# Minibinder design against a Microbulbifer MafI family immunity protein

The target is a MafI family immunity protein from Microbulbifer.

Target sequence: MSTINMEYLIKEGRELLQNLEDLASSYHVKSDMHEKLSWETVGIGGMLSQLVSGSELTYSLISSNLEKEWGQELVDSHPDLFKRVYRFRDAYYRAKNT

Starting binder: QLPFGLTPRLLARFGDLLYERIRRNQGIPEDAPAEIEIERNPANPDEIIFHIDIDGQEFTLPVALRAIALIRDRYGFTDDTPVNPGRVRPIRLN

Structure prediction before any mutation:
């Protein structure tokens, strides 16, 4: 049985948030990539905020299918980042449900 | 007063976008009654809290100001962009 280390999860969330913000800014502002990464930034930022503050974990899914949100092009372009985001969101929801 | 050139009107416009994404993802009809309340997070001045009620379901969503600015830039809305005045309550930011 794995135990979620909250400090580790928060540290990962902070790194992801920074990476997503920077990556979104690196794409053309009108591109779908910028849009998708910007909305992921919104989601990760909100989840992180609740984890850091110890607030009730109320971030409901904006979408349950991360691959569909990102689309194949973004996933193929940044597979390691996608995997990290997926795992962060999964850990958040496990914490929310316990 | 807000960083990134954000204004209460731009926050209201973002609130509408956030509402639309939530509504679509939850499968709620477009004609369901909805209300959006917006406040600056007193515990973190870099965040806005969006309180969104859709057909009696409540969503409380902290959002970083920088993330709002990224979305504003992607969609290109300005202070002239229309907002739905019947959905967003008057905004007070401290």

All structures and outcomes here are computed predictions, not measurements, and real binding may differ.

## Round 1: Asp73Trp

Asp73, in the binder's second helix, only grazes target Val29. Replacing it with tryptophan is predicted to be neutral, and the starting binder remains the working design. The indole rests against Val29, but binder Arg66 loses its salt bridge to target Asp22 and binder Leu70 leaves target Glu21, which may cancel any gain.

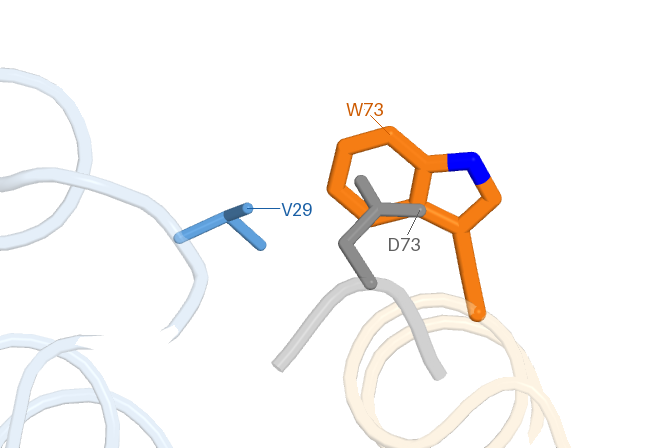
Asp73Trp beside target Val29, with the old side chain in gray, the new one in orange and target residues in blue. These views use one predicted model apiece and draw its polar contacts as dashes; only those that persist from model to model count as bonds in the text.

## Round 2: Ile71Phe

Binder Ile71, also in the second helix, lies against target Ser38 and Trp39. With phenylalanine here, predicted affinity holds about level, and the edit is not kept. The ring retains these contacts and reaches target Val42, while binder Phe14 loses Trp39 and Val42. The larger side chain seems to take over hydrophobic surface that the binder already covered.

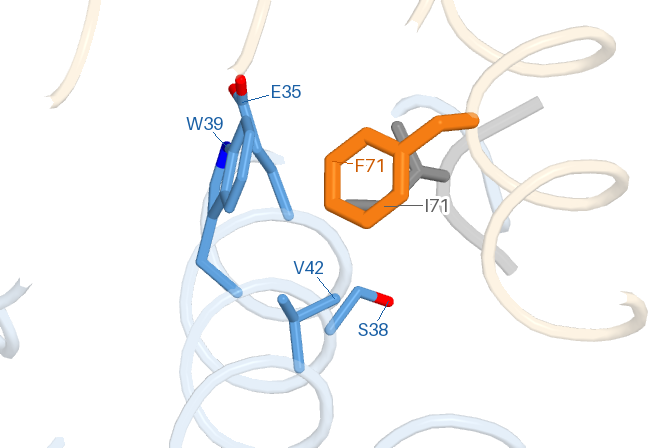
Ile71Phe with target Glu35, Ser38, Trp39 and Val42.

## Round 3: Arg21Met

From the first helix, binder Arg21 leans on target Trp39. The methionine variant ranks worse and is dropped. Met21 still meets Trp39, but binder Phe14 loses target Val42 and binder Tyr75 no longer nestles against target Glu35. Arginine may suit the indole better because its flat, charged end can interact with an aromatic face.

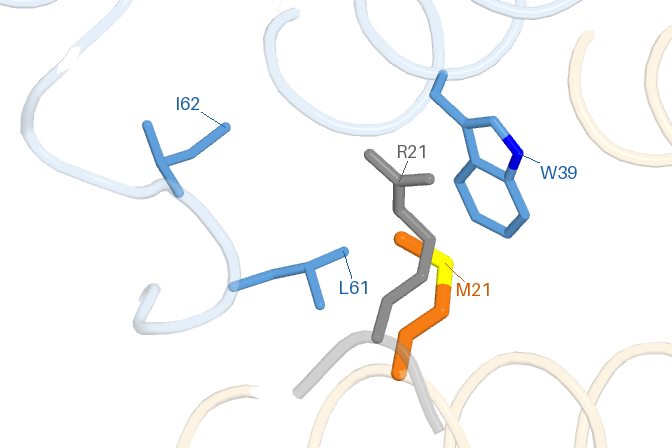
Arg21Met with target Trp39, Leu61 and Ile62.

## Round 4: Glu37Asp

Glu37, on the binder's first strand, has no lasting contact with the target. Shortening it to aspartate leaves the ranking essentially unchanged, so glutamate stays. Asp37 is also out of reach, and a new contact between binder Ile22 and target Ile62 brings no evident benefit.

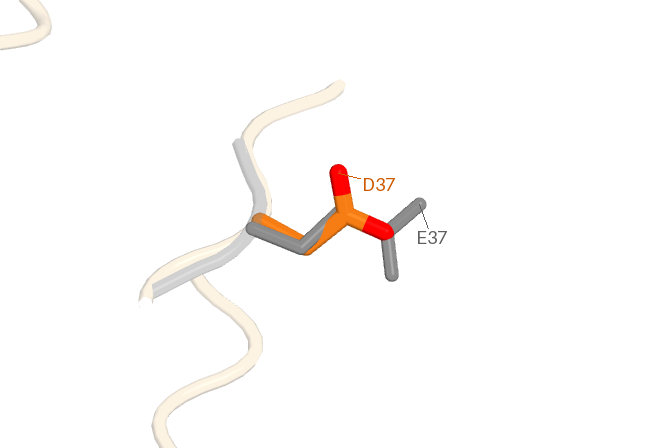
Glu37Asp, with no target residue near enough to draw.

## Round 5: Arg74Ala

Arg74, in the binder's second helix, forms salt bridges with target Asp32 and Glu35, hydrogen bonds to the backbone of Lys30 and Ser31, and lies along Lys30 and Glu35. Cutting it back to alanine is predicted to be beneficial, and this variant becomes the working design.

Ala74 only brushes target Val29, Lys30, His34 and Glu35. Binder Ile71 gains target Val42, while binder Arg66 and Leu70 lose some contact around target Glu21. These changes do not readily explain the improvement. Possibly the arginine's bonds fail to repay the cost of immobilizing and dehydrating it, while alanine favors the helix and lets it settle.

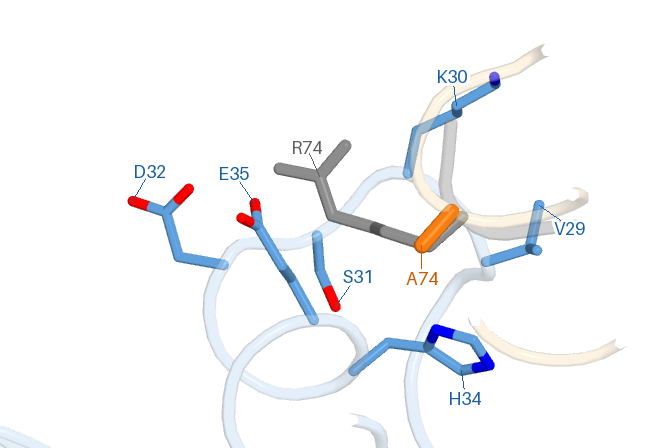
Arg74Ala with target Val29, Lys30, Ser31, Asp32, His34 and Glu35.

## Round 6: Ala64Pro

Binder Ala64 sits on the third strand, just before the second helix, and makes no consistent target contact. Predicted affinity rises with proline, so the working design now carries both Arg74Ala and Ala64Pro.

The ring settles against target Gly45, where the lack of a side chain leaves room. Binder Arg66 and Leu70 regain their packing with target Glu21, and binder Ala67 meets target Thr41, though binder Ile71 loses target Val42. Proline probably helps by filling space and stiffening the approach to the helix.

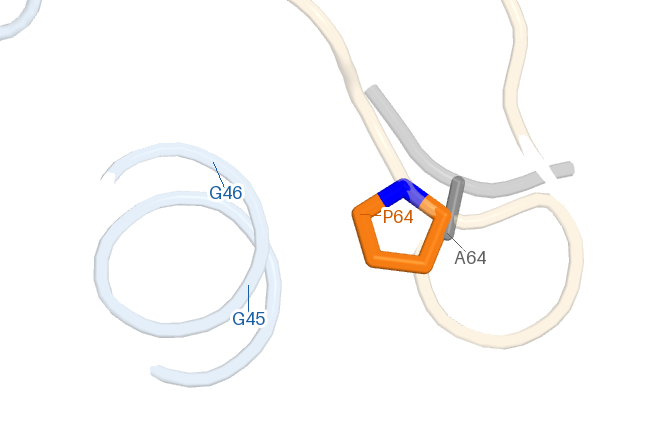
Ala64Pro with target Gly45 and Gly46.

## Round 7: Asp16Glu

Asp16 lies in the binder's first helix, away from the target. Lengthening it to glutamate has no clear predicted effect, and the edit is left behind. Glu16 keeps the same charge and finds no partner either, so the interface has little reason to respond.

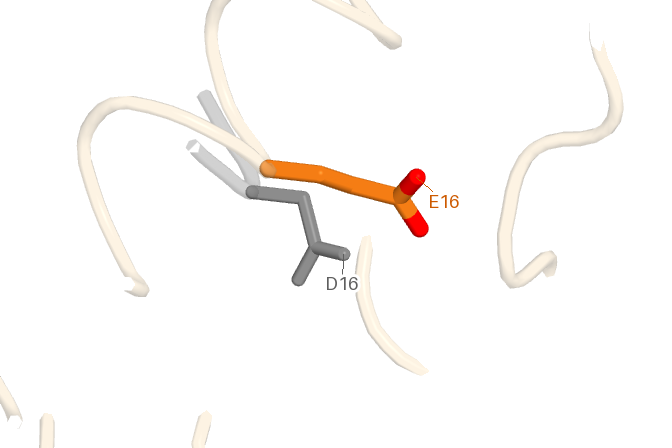
Asp16Glu, with no target residue within drawing range.

## Round 8: Glu58Arg

On the third strand, binder Glu58 does not regularly engage the target. Reversing its charge with arginine is predicted to be neutral, and the working design stands. Arg58 likewise stays clear, although binder Gln26 gains a hydrogen bond to the backbone of target Leu61. Charge seems to matter little here.

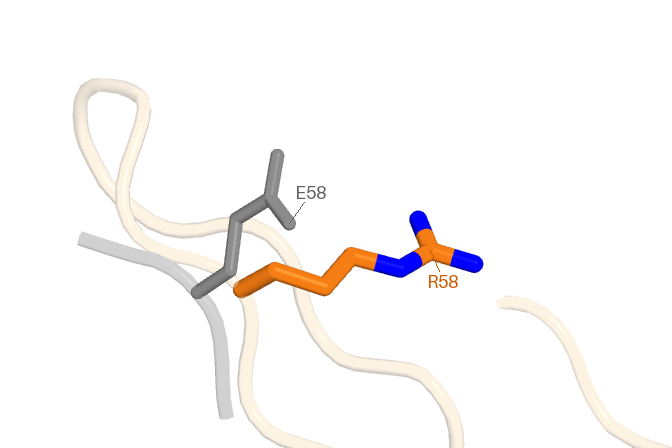
Glu58Arg, with no target residue close enough to show.

## Round 9: Arg66Tyr

Arg66, in the binder's second helix, lies against target Glu21 and forms a salt bridge with it. Tyrosine is predicted to be deleterious and is discarded. It only skims target Leu17 and Thr41, and binder Leu70 also loses Glu21, though binder Ile71 recovers target Val42. A rigid, uncharged ring appears to be a poor partner for this acidic spot.

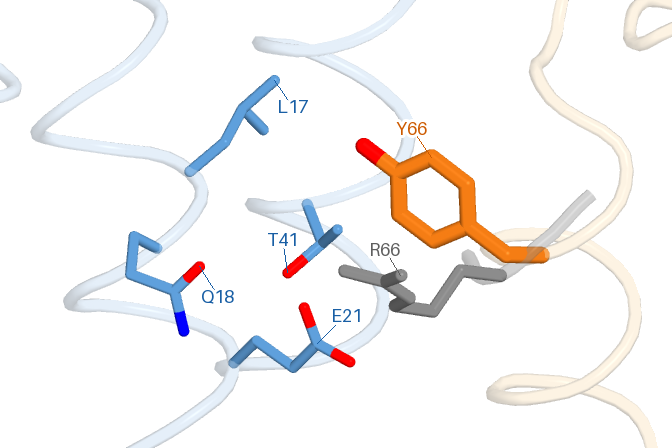
Arg66Tyr with target Leu17, Gln18, Glu21 and Thr41.

## Round 10: Ile71Ala

Binder Ile71 still sits against target Ser38 and Trp39 in the working design. When it is reduced to alanine, predicted affinity falls sharply, so isoleucine is retained. Ala71 hardly reaches Ser38 and loses Trp39, and a new contact between binder Arg21 and target Leu61 does not compensate. Since phenylalanine was tolerated in round 2, the position likely needs hydrophobic bulk more than one exact shape.

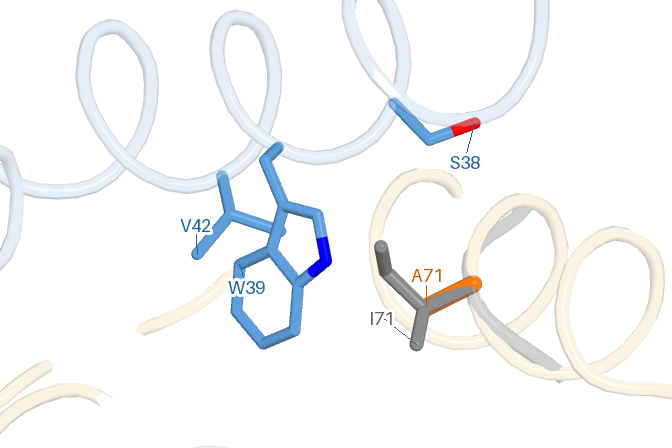
Ile71Ala with target Ser38, Trp39 and Val42.

## Round 11: Leu70Lys

Binder Leu70, in the second helix, contacts target Glu21 and Thr41. The lysine variant ranks about the same and is not adopted. Lys70 stays against Glu21 and trades Thr41 for a hydrogen bond to target Ser25, while the backbone of binder Asp73 bonds to target Lys30. The polar gains may simply balance the lost packing.

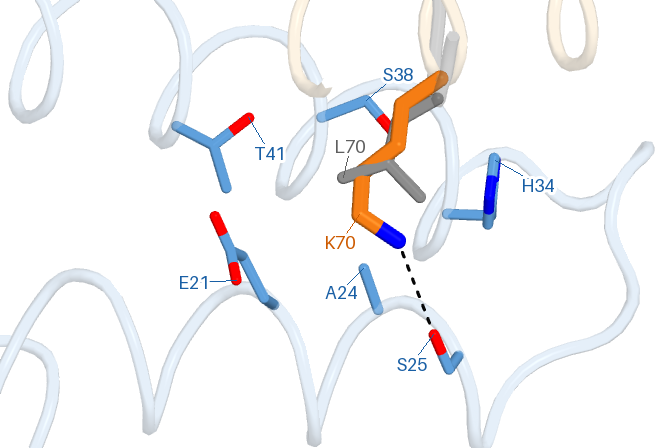
Leu70Lys with target Glu21, Ala24, Ser25, His34, Ser38 and Thr41.

## Round 12: Thr60Gln

Thr60, on the binder's third strand, makes a backbone hydrogen bond to target Thr58. Predicted affinity is little changed by glutamine, and threonine stays. Gln60 keeps that bond and adds a backbone bond to target Gln50, with extra packing elsewhere, including binder Leu70 against target Ser38. Main-chain bonding may make side-chain identity unimportant here, though it is unclear why the added contacts do not help.

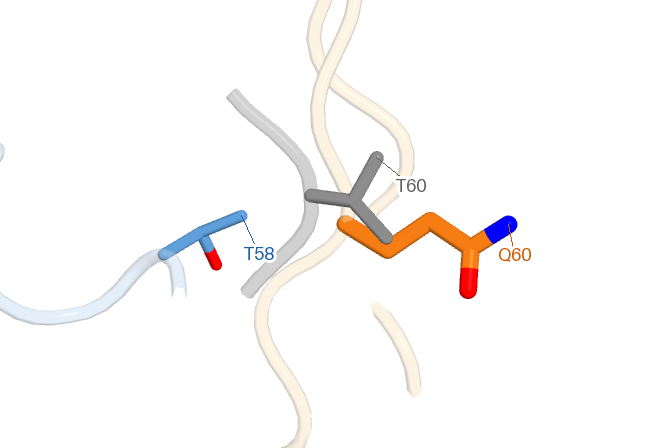
Thr60Gln beside target Thr58.

## Round 13: Arg66Lys

Binder Arg66, with its packing and salt bridge to target Glu21, is now changed to lysine. The swap is predicted to be neutral and is not carried forward. Lys66 lies against Glu21 without the salt bridge, and binder Leu70 picks up target Ser38. Together with the tyrosine result, this suggests that a flexible, positive side chain near Glu21 matters more than the bridge itself.

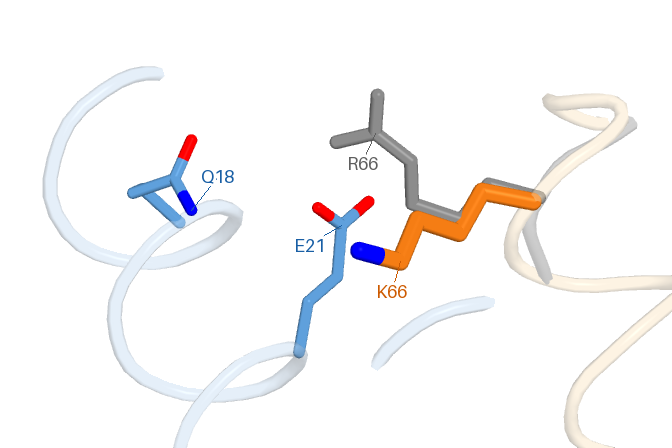
Arg66Lys with target Gln18 and Glu21.

## Round 14: Leu61Val

The binder's Leu61, on the third strand, rests against target Tyr59. Valine ranks on a par with it, leaving the working design as it is. The shorter side chain loses Tyr59 and binder Leu70 loses target Thr41, while binder Glu58 gains a backbone hydrogen bond to target Thr58. Either the lost packing is minor, or valine's preference for strands and the new bond offset it.

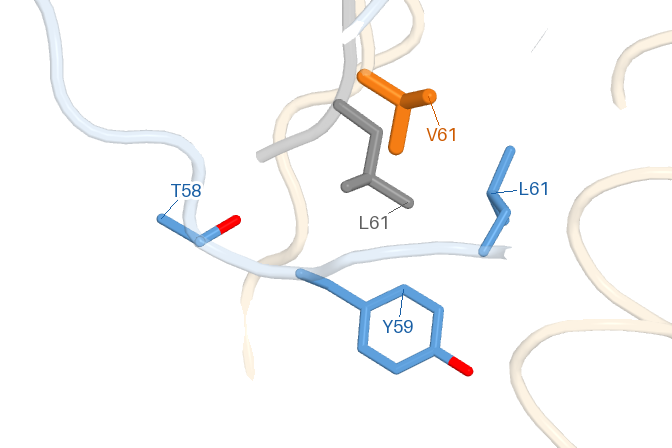
Binder Leu61Val with target Thr58, Tyr59 and Leu61.

## Round 15: Gln26Arg

Gln26, in the binder's first helix, makes only glancing contact with target Ser60 and Leu61. Arginine brings no appreciable change in predicted affinity and is set aside. It hydrogen bonds to Ser60, while binder Leu70 loses target Thr41. A bond at the interface edge probably adds little because water competes for both partners.

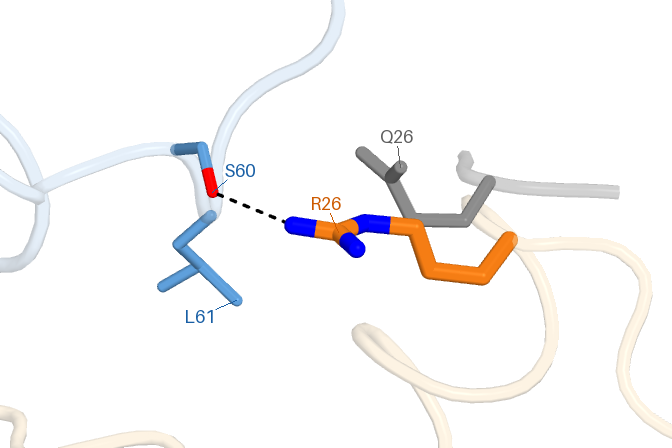
Gln26Arg with target Ser60 and Leu61.

## Round 16: Leu70Arg

Binder Leu70, against target Glu21 and Thr41, is this time replaced by arginine. The edit is predicted to be neutral, so leucine remains. Arg70 lies along target Glu21 and Ser38 and hydrogen bonds to Thr41, but binder Arg66 loses its packing with Glu21. As with lysine, the long aliphatic stem seems able to stand in for leucine without improving on it.

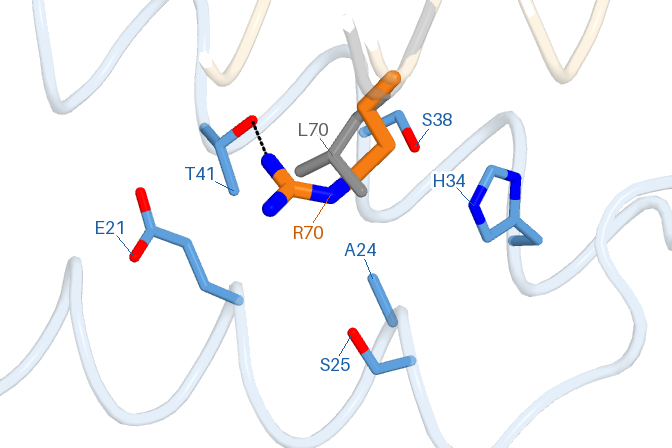
Leu70Arg with target Glu21, Ala24, Ser25, His34, Ser38 and Thr41.

## Final design

The best design is the one from round 6, carrying Arg74Ala and Ala64Pro. It ranks far better than the starting binder, and its interface is predicted with confidence.

Final binder: QLPFGLTPRLLARFGDLLYERIRRNQGIPEDAPAEIEIERNPANPDEIIFHIDIDGQEFTLPVPLRAIALIRDAYGFTDDTPVNPGRVRPIRLN

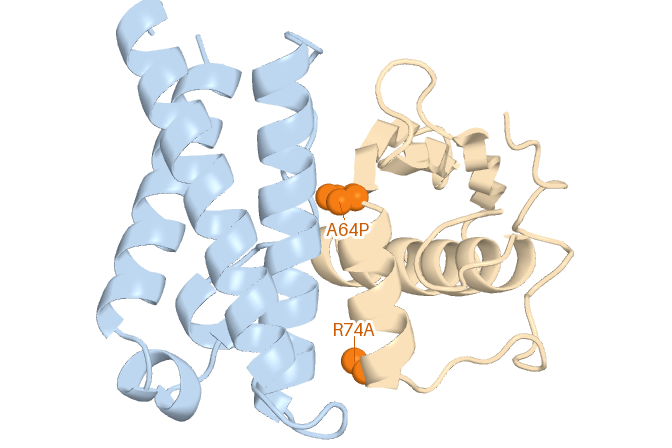
The final complex, with the target in pale blue, the binder in pale orange and the side chains that differ from the start as orange spheres.

## What this target wants

The predictions favor thorough coverage of target Trp39 and Val42. Binder Phe14, Leu17, Arg21, Ile71 and Tyr75 surround Trp39, with Tyr75 hydrogen bonding to it and to target Glu35, while binder Phe14, Val63 and Ala67 cover Val42. Of these, only positions 21 and 71 were edited: 71 favors a substantial hydrophobic side chain, and 21 prefers arginine to methionine.

Compact rings suit target Gly45 and Gly46, which binder Pro64 and Pro62 cover. Alongside, binder Glu47 hydrogen bonds to target Ser49, and binder Thr60 and Asn25 bond to the target loop at Thr58 and Leu61. Near target Glu21, the predictions favor arginine or lysine at binder position 66 and accept leucine, lysine or arginine at 70. At binder position 74, alanine is preferred to arginine despite the loss of salt bridges.

The changes to avoid are shrinking binder Ile71 to alanine, putting tyrosine at 66 and putting methionine at 21. Extra hydrogen bonds at the rim, and edits to side chains that do not reach the target from positions 16, 37 and 58, bring no clear predicted gain.